# A minibinder against a bacterial N-acetyltransferase domain-containing protein

Target sequence: MEIRIQKPTSADFPFIEWLWADKATTEVLGGPFTFPEEMRADWLKSKNLTANAYFIIKKGSESVGEVSFRDFEKGTAWLNIKVAARFRGQQIAQKAMQLFLDFFQNECAGIVMLDEVRQENKAGIAFLLKFGFKIIEEREQTVLLKWIKAAGKEESNE

Starting binder: MTEEEKEDKEIKETIEKYSSDLSDDEKDFAFRFARVVVKHNKKKTTLSTEQQTKRTMYKLFGITP

The predicted pose of the binder on its target:
Amino acid sequence: MEIRIQKPTSADFPFIEWLWADKATTEVLGGPFTFPEEMRADWLKSKNLTANAYFIIKKGSESVGEVSFRDFEKGTAWLNIKVAARFRGQQIAQKAMQLFLDFFQNECAGIVMLDEVRQENKAGIAFLLKFGFKIIEEREQTVLLKWIKAAGKEESNE
Amino acid sequence: MTEEEKEDKEIKETIEKYSSDLSDDEKDFAFRFARVVVKHNKKKTTLSTEQQTKRTMYKLFGITP
Repeated sequence: MEIRIQKPTSADFPFIEWLWADKATTEVLGGPFTFPEEMRADWLKSKNLTANAYFIIKKGSESVGEVSFRDFEKGTAWLNIKVAARFRGQQIAQKAMQLFLDFFQNECAGIVMLDEVRQENKAGIAFLLKFGFKIIEEREQTVLLKWIKAAGKEESNE
Repeated sequence: MTEEEKEDKEIKETIEKYSSDLSDDEKDFAFRFARVVVKHNKKKTTLSTEQQTKRTMYKLFGITP
């Protein structure tokens, strides 16, 4: 199994629109959402802005999810990752996140990745914890998780 | 105030209320996107304009696994 992340083109909209509308995939993410067709070009353009990065997750030739960050500023950004429900449990999110955080660190000078996750999304929280995120705030309905670039710390002490 | 002006105002107020870290450009994009969503779903949903706008902002800026 080969997992890759790849910049979207307009050819990816059938997949993106399906993914956002899929009930099984989105039930813990606020429910299905109908992507408005006339916003395709503007949305795709917004993903090429400097503060954002968006990738389609590929398993071989098959599109299986999306991973992105938004609001990059001073090394910090906010995570989105969504894998189609039928591809869960196959380590796809883990492999995609590894590729994505490598991109974030090495190409973007990323230091901190944040995600705010609904309390009821226990699988999402467990995934982030297993990948090395830490809970930094608990609220009634959500938890805030933080990943920090720790690999460079062993190079020197300041 | 027309029906459209009332909807636009409500969308903008919702974006301001729930946008903690969005830039002016991102708020403008959120408004334009949400406006299309609200127009498309008129009479197809029981969700309010505020609810549709919040869902739009979640999909654009706050999607989690």

Every structure here, and every judgement that binding rises, falls or holds, is computed rather than measured.

## Helices 2 and 3

Q: Binder V36, in helix 2, rests against target P36, E38 and M39. What is the net effect of V36A on binding?

A: A predicted gain. Alanine still reaches target P36 and E38, so a smaller side chain may simply let the helix sit more comfortably. This mutant becomes the template, the best design so far, on which further replacements are made.

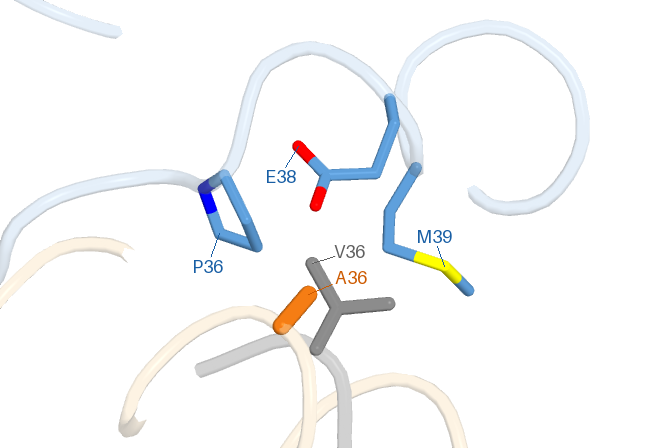
V36A beside target P36, E38 and M39, with the old side chain gray, the new one orange and target residues blue. Only one of the repeated predictions is pictured each time, with dashes for its possible hydrogen bonds; the text goes by what most predictions agree on, which may be fewer bonds.

Q: Binder K59, in helix 3, touches target F33 and lies near the like charge of target K82. Does K59A bind worse than the template?

A: Yes, it is predicted to, so lysine stays. Alanine meets target W20 and F33, and its backbone hydrogen-bonds to target W43 and K47. These contacts do not explain the loss.

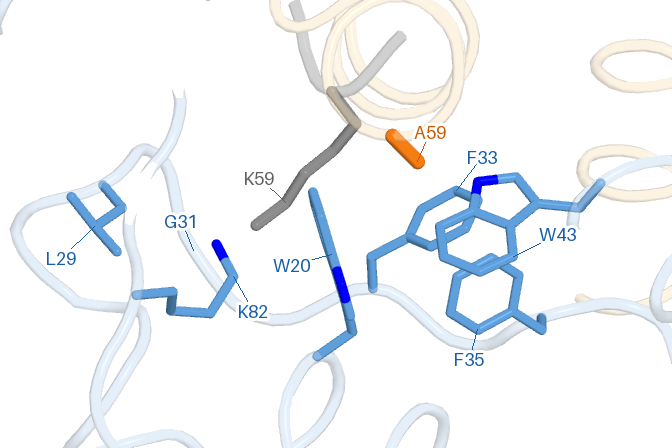
K59A among target W20, F33, W43 and K82.

Q: Binder T56, also in helix 3, leans on target F33. How does binding shift, if at all, with T56A?

A: Sharply downward in the prediction. The mutant cannot be placed reliably on the target, which suggests that threonine's fit against the aromatic ring helps seat this helix.

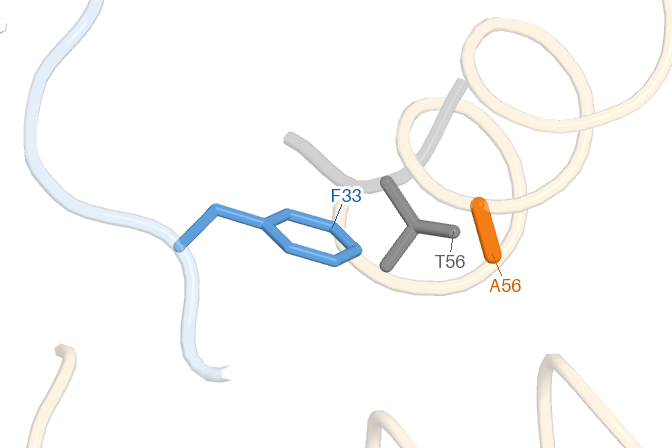
T56A beside target F33.

Q: Binder L60, in helix 3, only grazes target R70. What's the verdict on L60N?

A: Unfavourable, with much weaker predicted binding. Asparagine merely brushes target W43, K47 and R70. Perhaps its amide gives up water without finding hydrogen-bond partners in this setting.

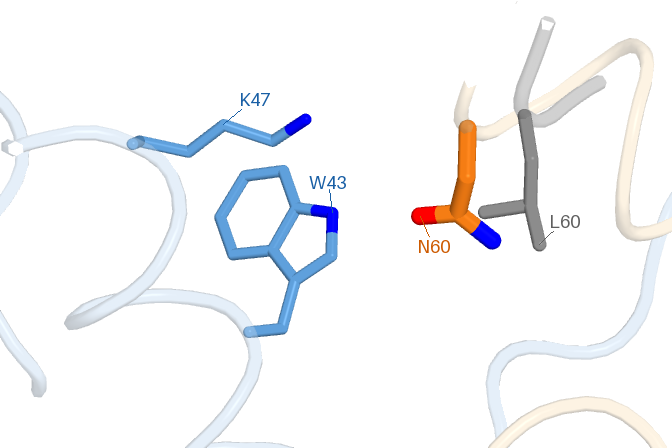
L60N near target W43 and K47.

Q: Binder E26, in helix 2, faces the like charge of target D71. Binder L60 skims target R70, to which the backbone of binder F61 hydrogen-bonds. What is the net effect of E26N, L60N and F61Y together?

A: A computed gain, and all three enter the template. Binder N26 hydrogen-bonds to target N52 and D71, while binder Y61 adds packing against target R70. Binder N60 now touches target W20 and hydrogen-bonds to target W43 and K47. Less repulsion and better-satisfied amides plausibly help, though no single replacement can take the credit.

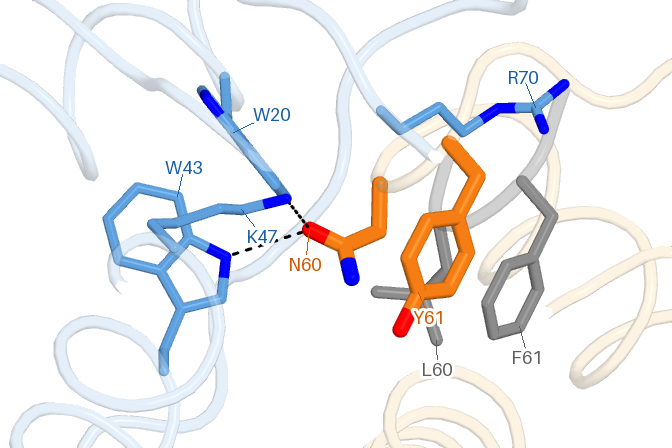
L60N and F61Y with target W20, W43, K47 and R70.

Q: Binder H40, in helix 2, lightly contacts target T34, P36 and E38. Is H40V worse at binding than the template?

A: Yes, the prediction is worse. Valine settles against target P36, while binder N60 loses contact with target W20. A polar side chain may be better suited to the neighbourhood of acidic target E38.

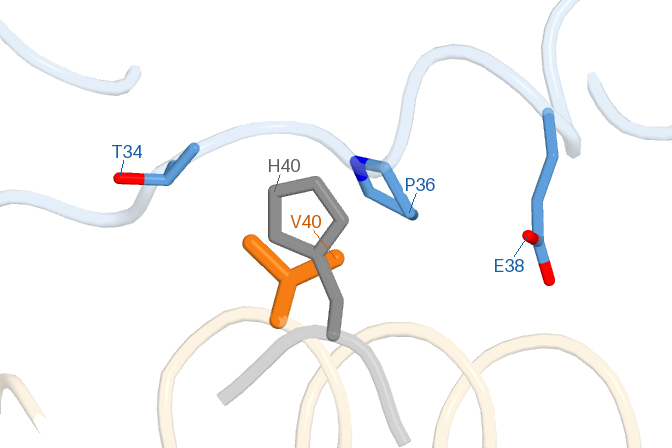
H40V alongside target T34, P36 and E38.

Q: In the present template, binder K59 lies against target W20, G30 and F33 and hydrogen-bonds to the target backbone at L29 and G31. Which way, if any, does K59A shift binding here?

A: Upward, as modelled, and the template takes it. Alanine keeps target W20 and F33 and makes a backbone hydrogen bond to target K82. Elsewhere, binder D21 gains a salt bridge to target R70. Since the same replacement hurts in the earlier template, its value appears to depend on the changes at binder positions 26, 60 and 61.

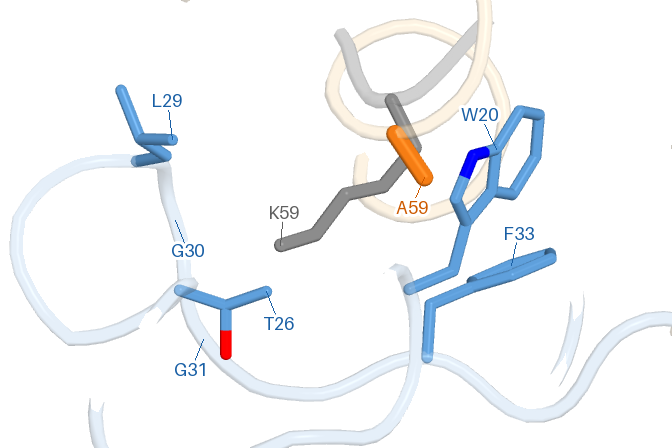
K59A with target W20, L29, G30, G31 and F33.

## Aromatic side chains and their neighbours

Q: Binder Y58, in helix 3, lies across target L29, G30 and R118. What's the verdict on Y58S?

A: Neutral: predicted binding is about the same, and tyrosine stays. Serine hydrogen-bonds to target R118 and the backbone of target L29, which may compensate for the missing ring.

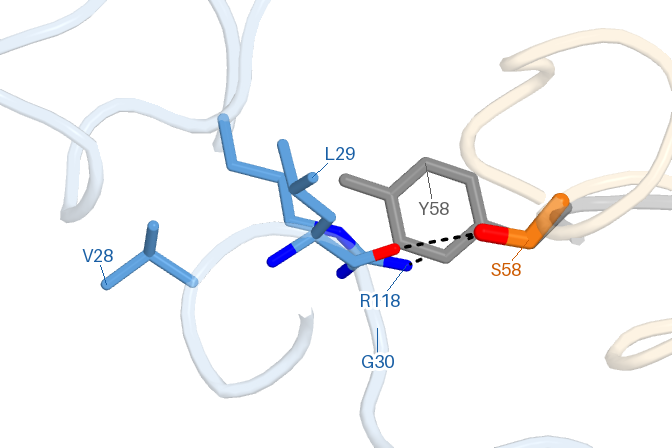
Y58S beside target V28, L29, G30 and R118.

Q: Binder T56 touches target F33, while binder Y61 and the loop residue I63 both touch target R70. What net effect do T56V, Y61N and I63F have?

A: A large predicted loss. Binder V56 and N61 keep their partners, but binder F63 leaves target R70 and scarcely reaches target L29 and D115. The bulkier ring may displace the tail, although any of the three replacements could be responsible.

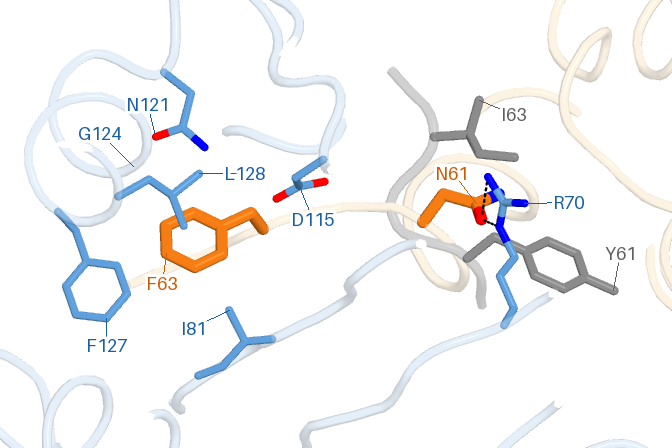
I63F and Y61N with target R70 and D115, the old binder laid onto the new pose.

Q: Binder Y58 still rests on target L29, G30 and R118. Is Y58Q a weaker binder than the template?

A: No, they are predicted to be comparable, and the template stands. Glutamine only brushes target G30 and R118. Together with the serine mutant, this suggests the ring is dispensable.

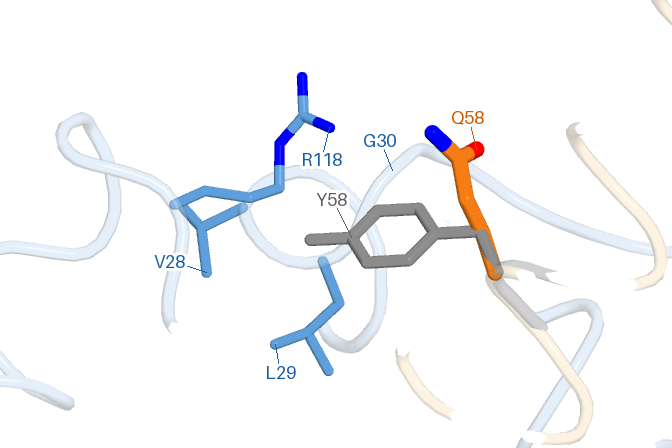
Y58Q near target V28, L29, G30 and R118.

Q: Binder F33, in helix 2, nestles among the target's W20, F33, F35, P36, M39 and W43. How does binding respond to F33V?

A: Predicted binding falls steeply. Valine reaches only target F35, P36 and M39, and binder N60 loses hydrogen bonds to target W43 and K47. Valine is probably too small to fill this hydrophobic pocket and hold nearby contacts in register.

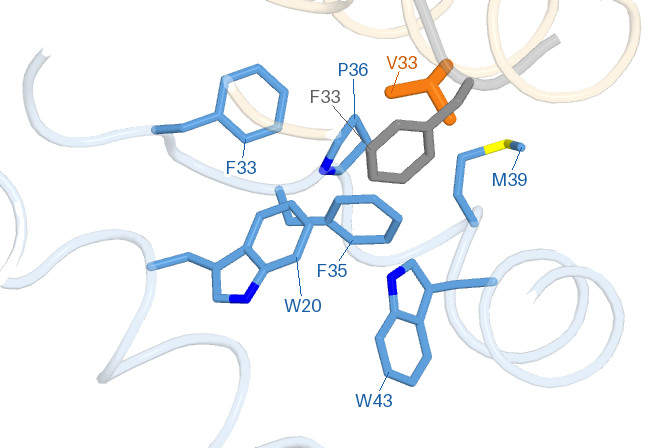
F33V among target W20, F33, F35, P36, M39 and W43.

Q: Binder D21, in a loop, pairs with target R70 and touches target W78. Binder F33 fills the hydrophobic pocket, and binder N60 contacts target W20, W43 and K47. What's the verdict on D21N, F33N and N60F combined?

A: Strongly unfavourable for predicted binding. Binder N21 stays beside its partners without the salt bridge, and binder N33 retains only target M39. Binder F60 reaches target F33, F35, M39 and W43, but a ring supplied from helix 3 apparently cannot offset the combined losses.

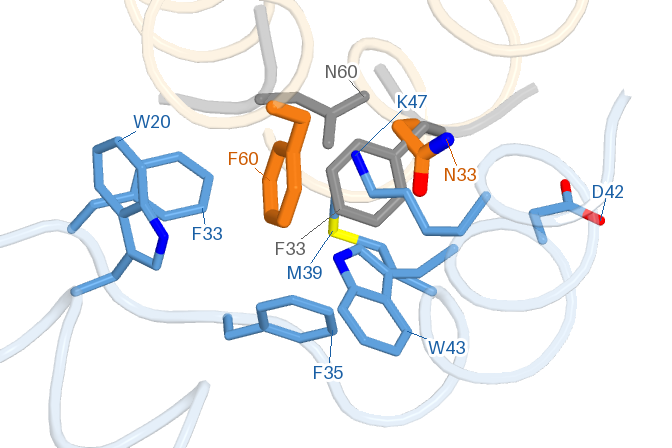
N60F and F33N with target W20, F33, F35, M39, W43 and K47.

## Loops and the rim of the interface

Q: Binder D21 has its salt bridge to target R70 and its contact with target W78. What is the net effect of D21T alone?

A: Essentially none is predicted, so aspartate remains. Threonine keeps target W78 and hydrogen-bonds to target R70, suggesting that neutral polar contacts can stand in for the charge pair.

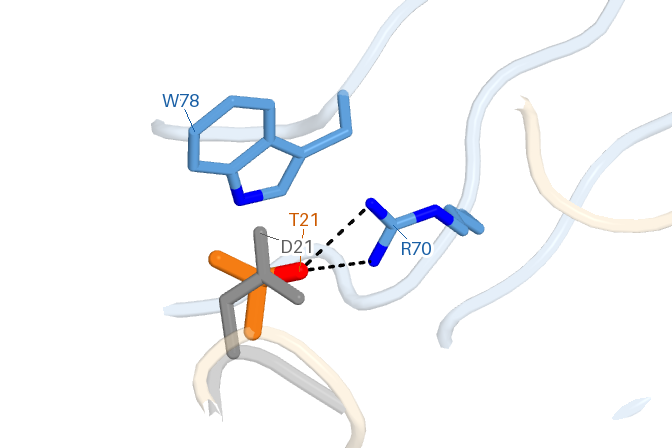
D21T beside target R70 and W78.

Q: Binder loop residues S19 and P65 make no lasting target contact, and binder H40 just grazes target E38. Is the mutant with S19G, H40K and P65V worse than the template?

A: Yes, it is computed to be far worse. Lysine lies against target T34 and P36, and both loop positions remain uninvolved, but binder F33 and V37 lose target F33. Lysine may nudge helix 2, or adding glycine and removing proline may loosen the loops; these causes cannot be separated.

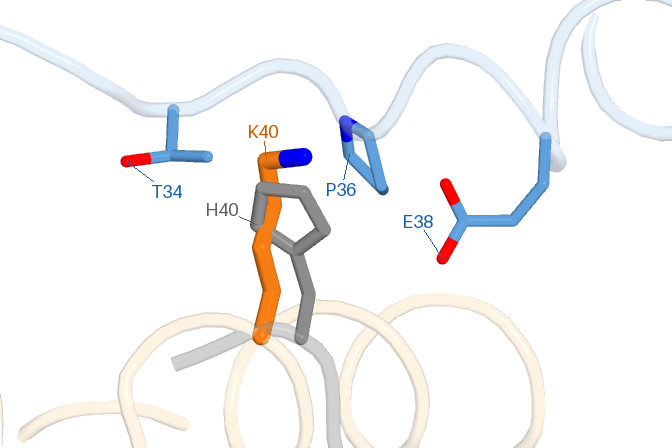
H40K near target T34, P36 and E38.

Q: Binder I63, in the tail, rests on target R70. Does I63D shift binding, and which way?

A: Downward, in the prediction. Aspartate lies by target V117 and R118 instead, while binder Y58 loses target L29 and G30. As with phenylalanine, leaving target R70 accompanies a loss, so isoleucine may help position the tail.

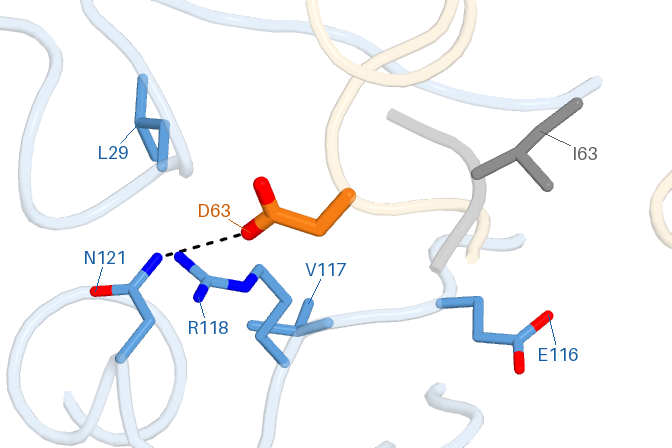
I63D with target L29, V117 and R118, the old binder laid onto the new pose.

Q: Binder T64, next along the tail, touches target T142. What's the verdict on T64P?

A: Favourable: predicted binding improves, and proline is kept. It contacts target E116 and R118 as well as T142, and binder Y58 gains a hydrogen bond to the backbone of target V28. Proline's rigid ring may steady the tail against this surface.

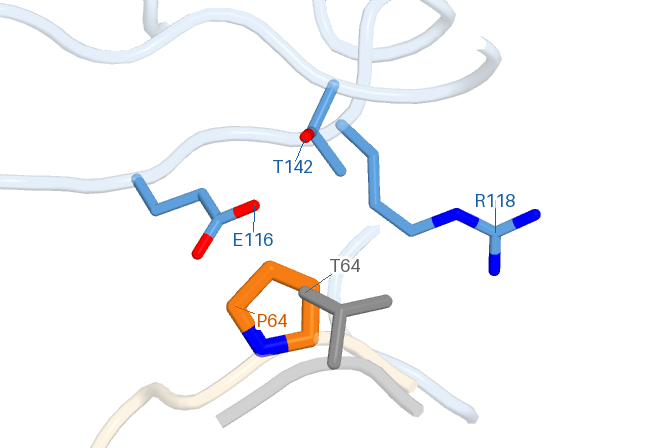
T64P beside target E116, R118 and T142.

## The whole interface

The best design carries E26N, V36A, K59A, L60N, F61Y and T64P, and is predicted to bind far better than the start, with a confidently modelled interface.

Its sequence: MTEEEKEDKEIKETIEKYSSDLSDDNKDFAFRFARAVVKHNKKKTTLSTEQQTKRTMYANYGIPP

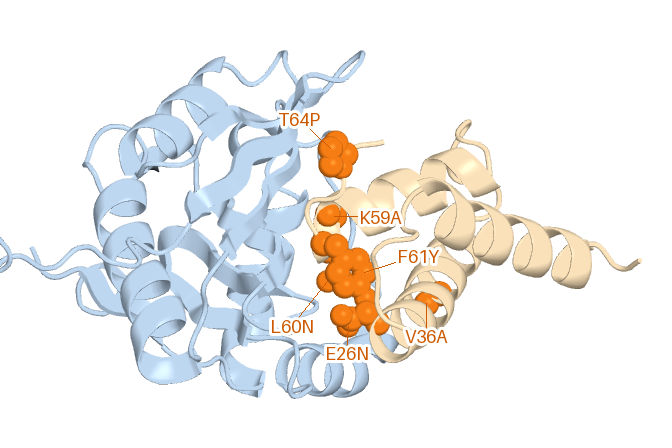
The final complex, target pale blue and binder pale orange, with side chains that differ from the start as orange spheres.

The predictions favour a large aromatic at binder position 33, filling the pocket lined by target W20, F33, F35 and W43, with threonine at binder position 56 and a small alanine at 36. Binder F29, R32, V37 and R55 also contribute modelled contacts, but are untested.

Around that core, they favour binder N26, N60 and Y61 as a set: neutral amides facing target D71 and target W43 and K47, and a ring against target R70. Alanine at binder position 59 helps only once that set is present. In the binder's tail they favour isoleucine at 63 and proline at 64, while positions 21 and 58 tolerate the neutral polar replacements tried singly.

They argue against shrinking binder F33 or T56, putting valine at position 40 or aspartate at 63, and assuming that a replacement behaves alike in every template.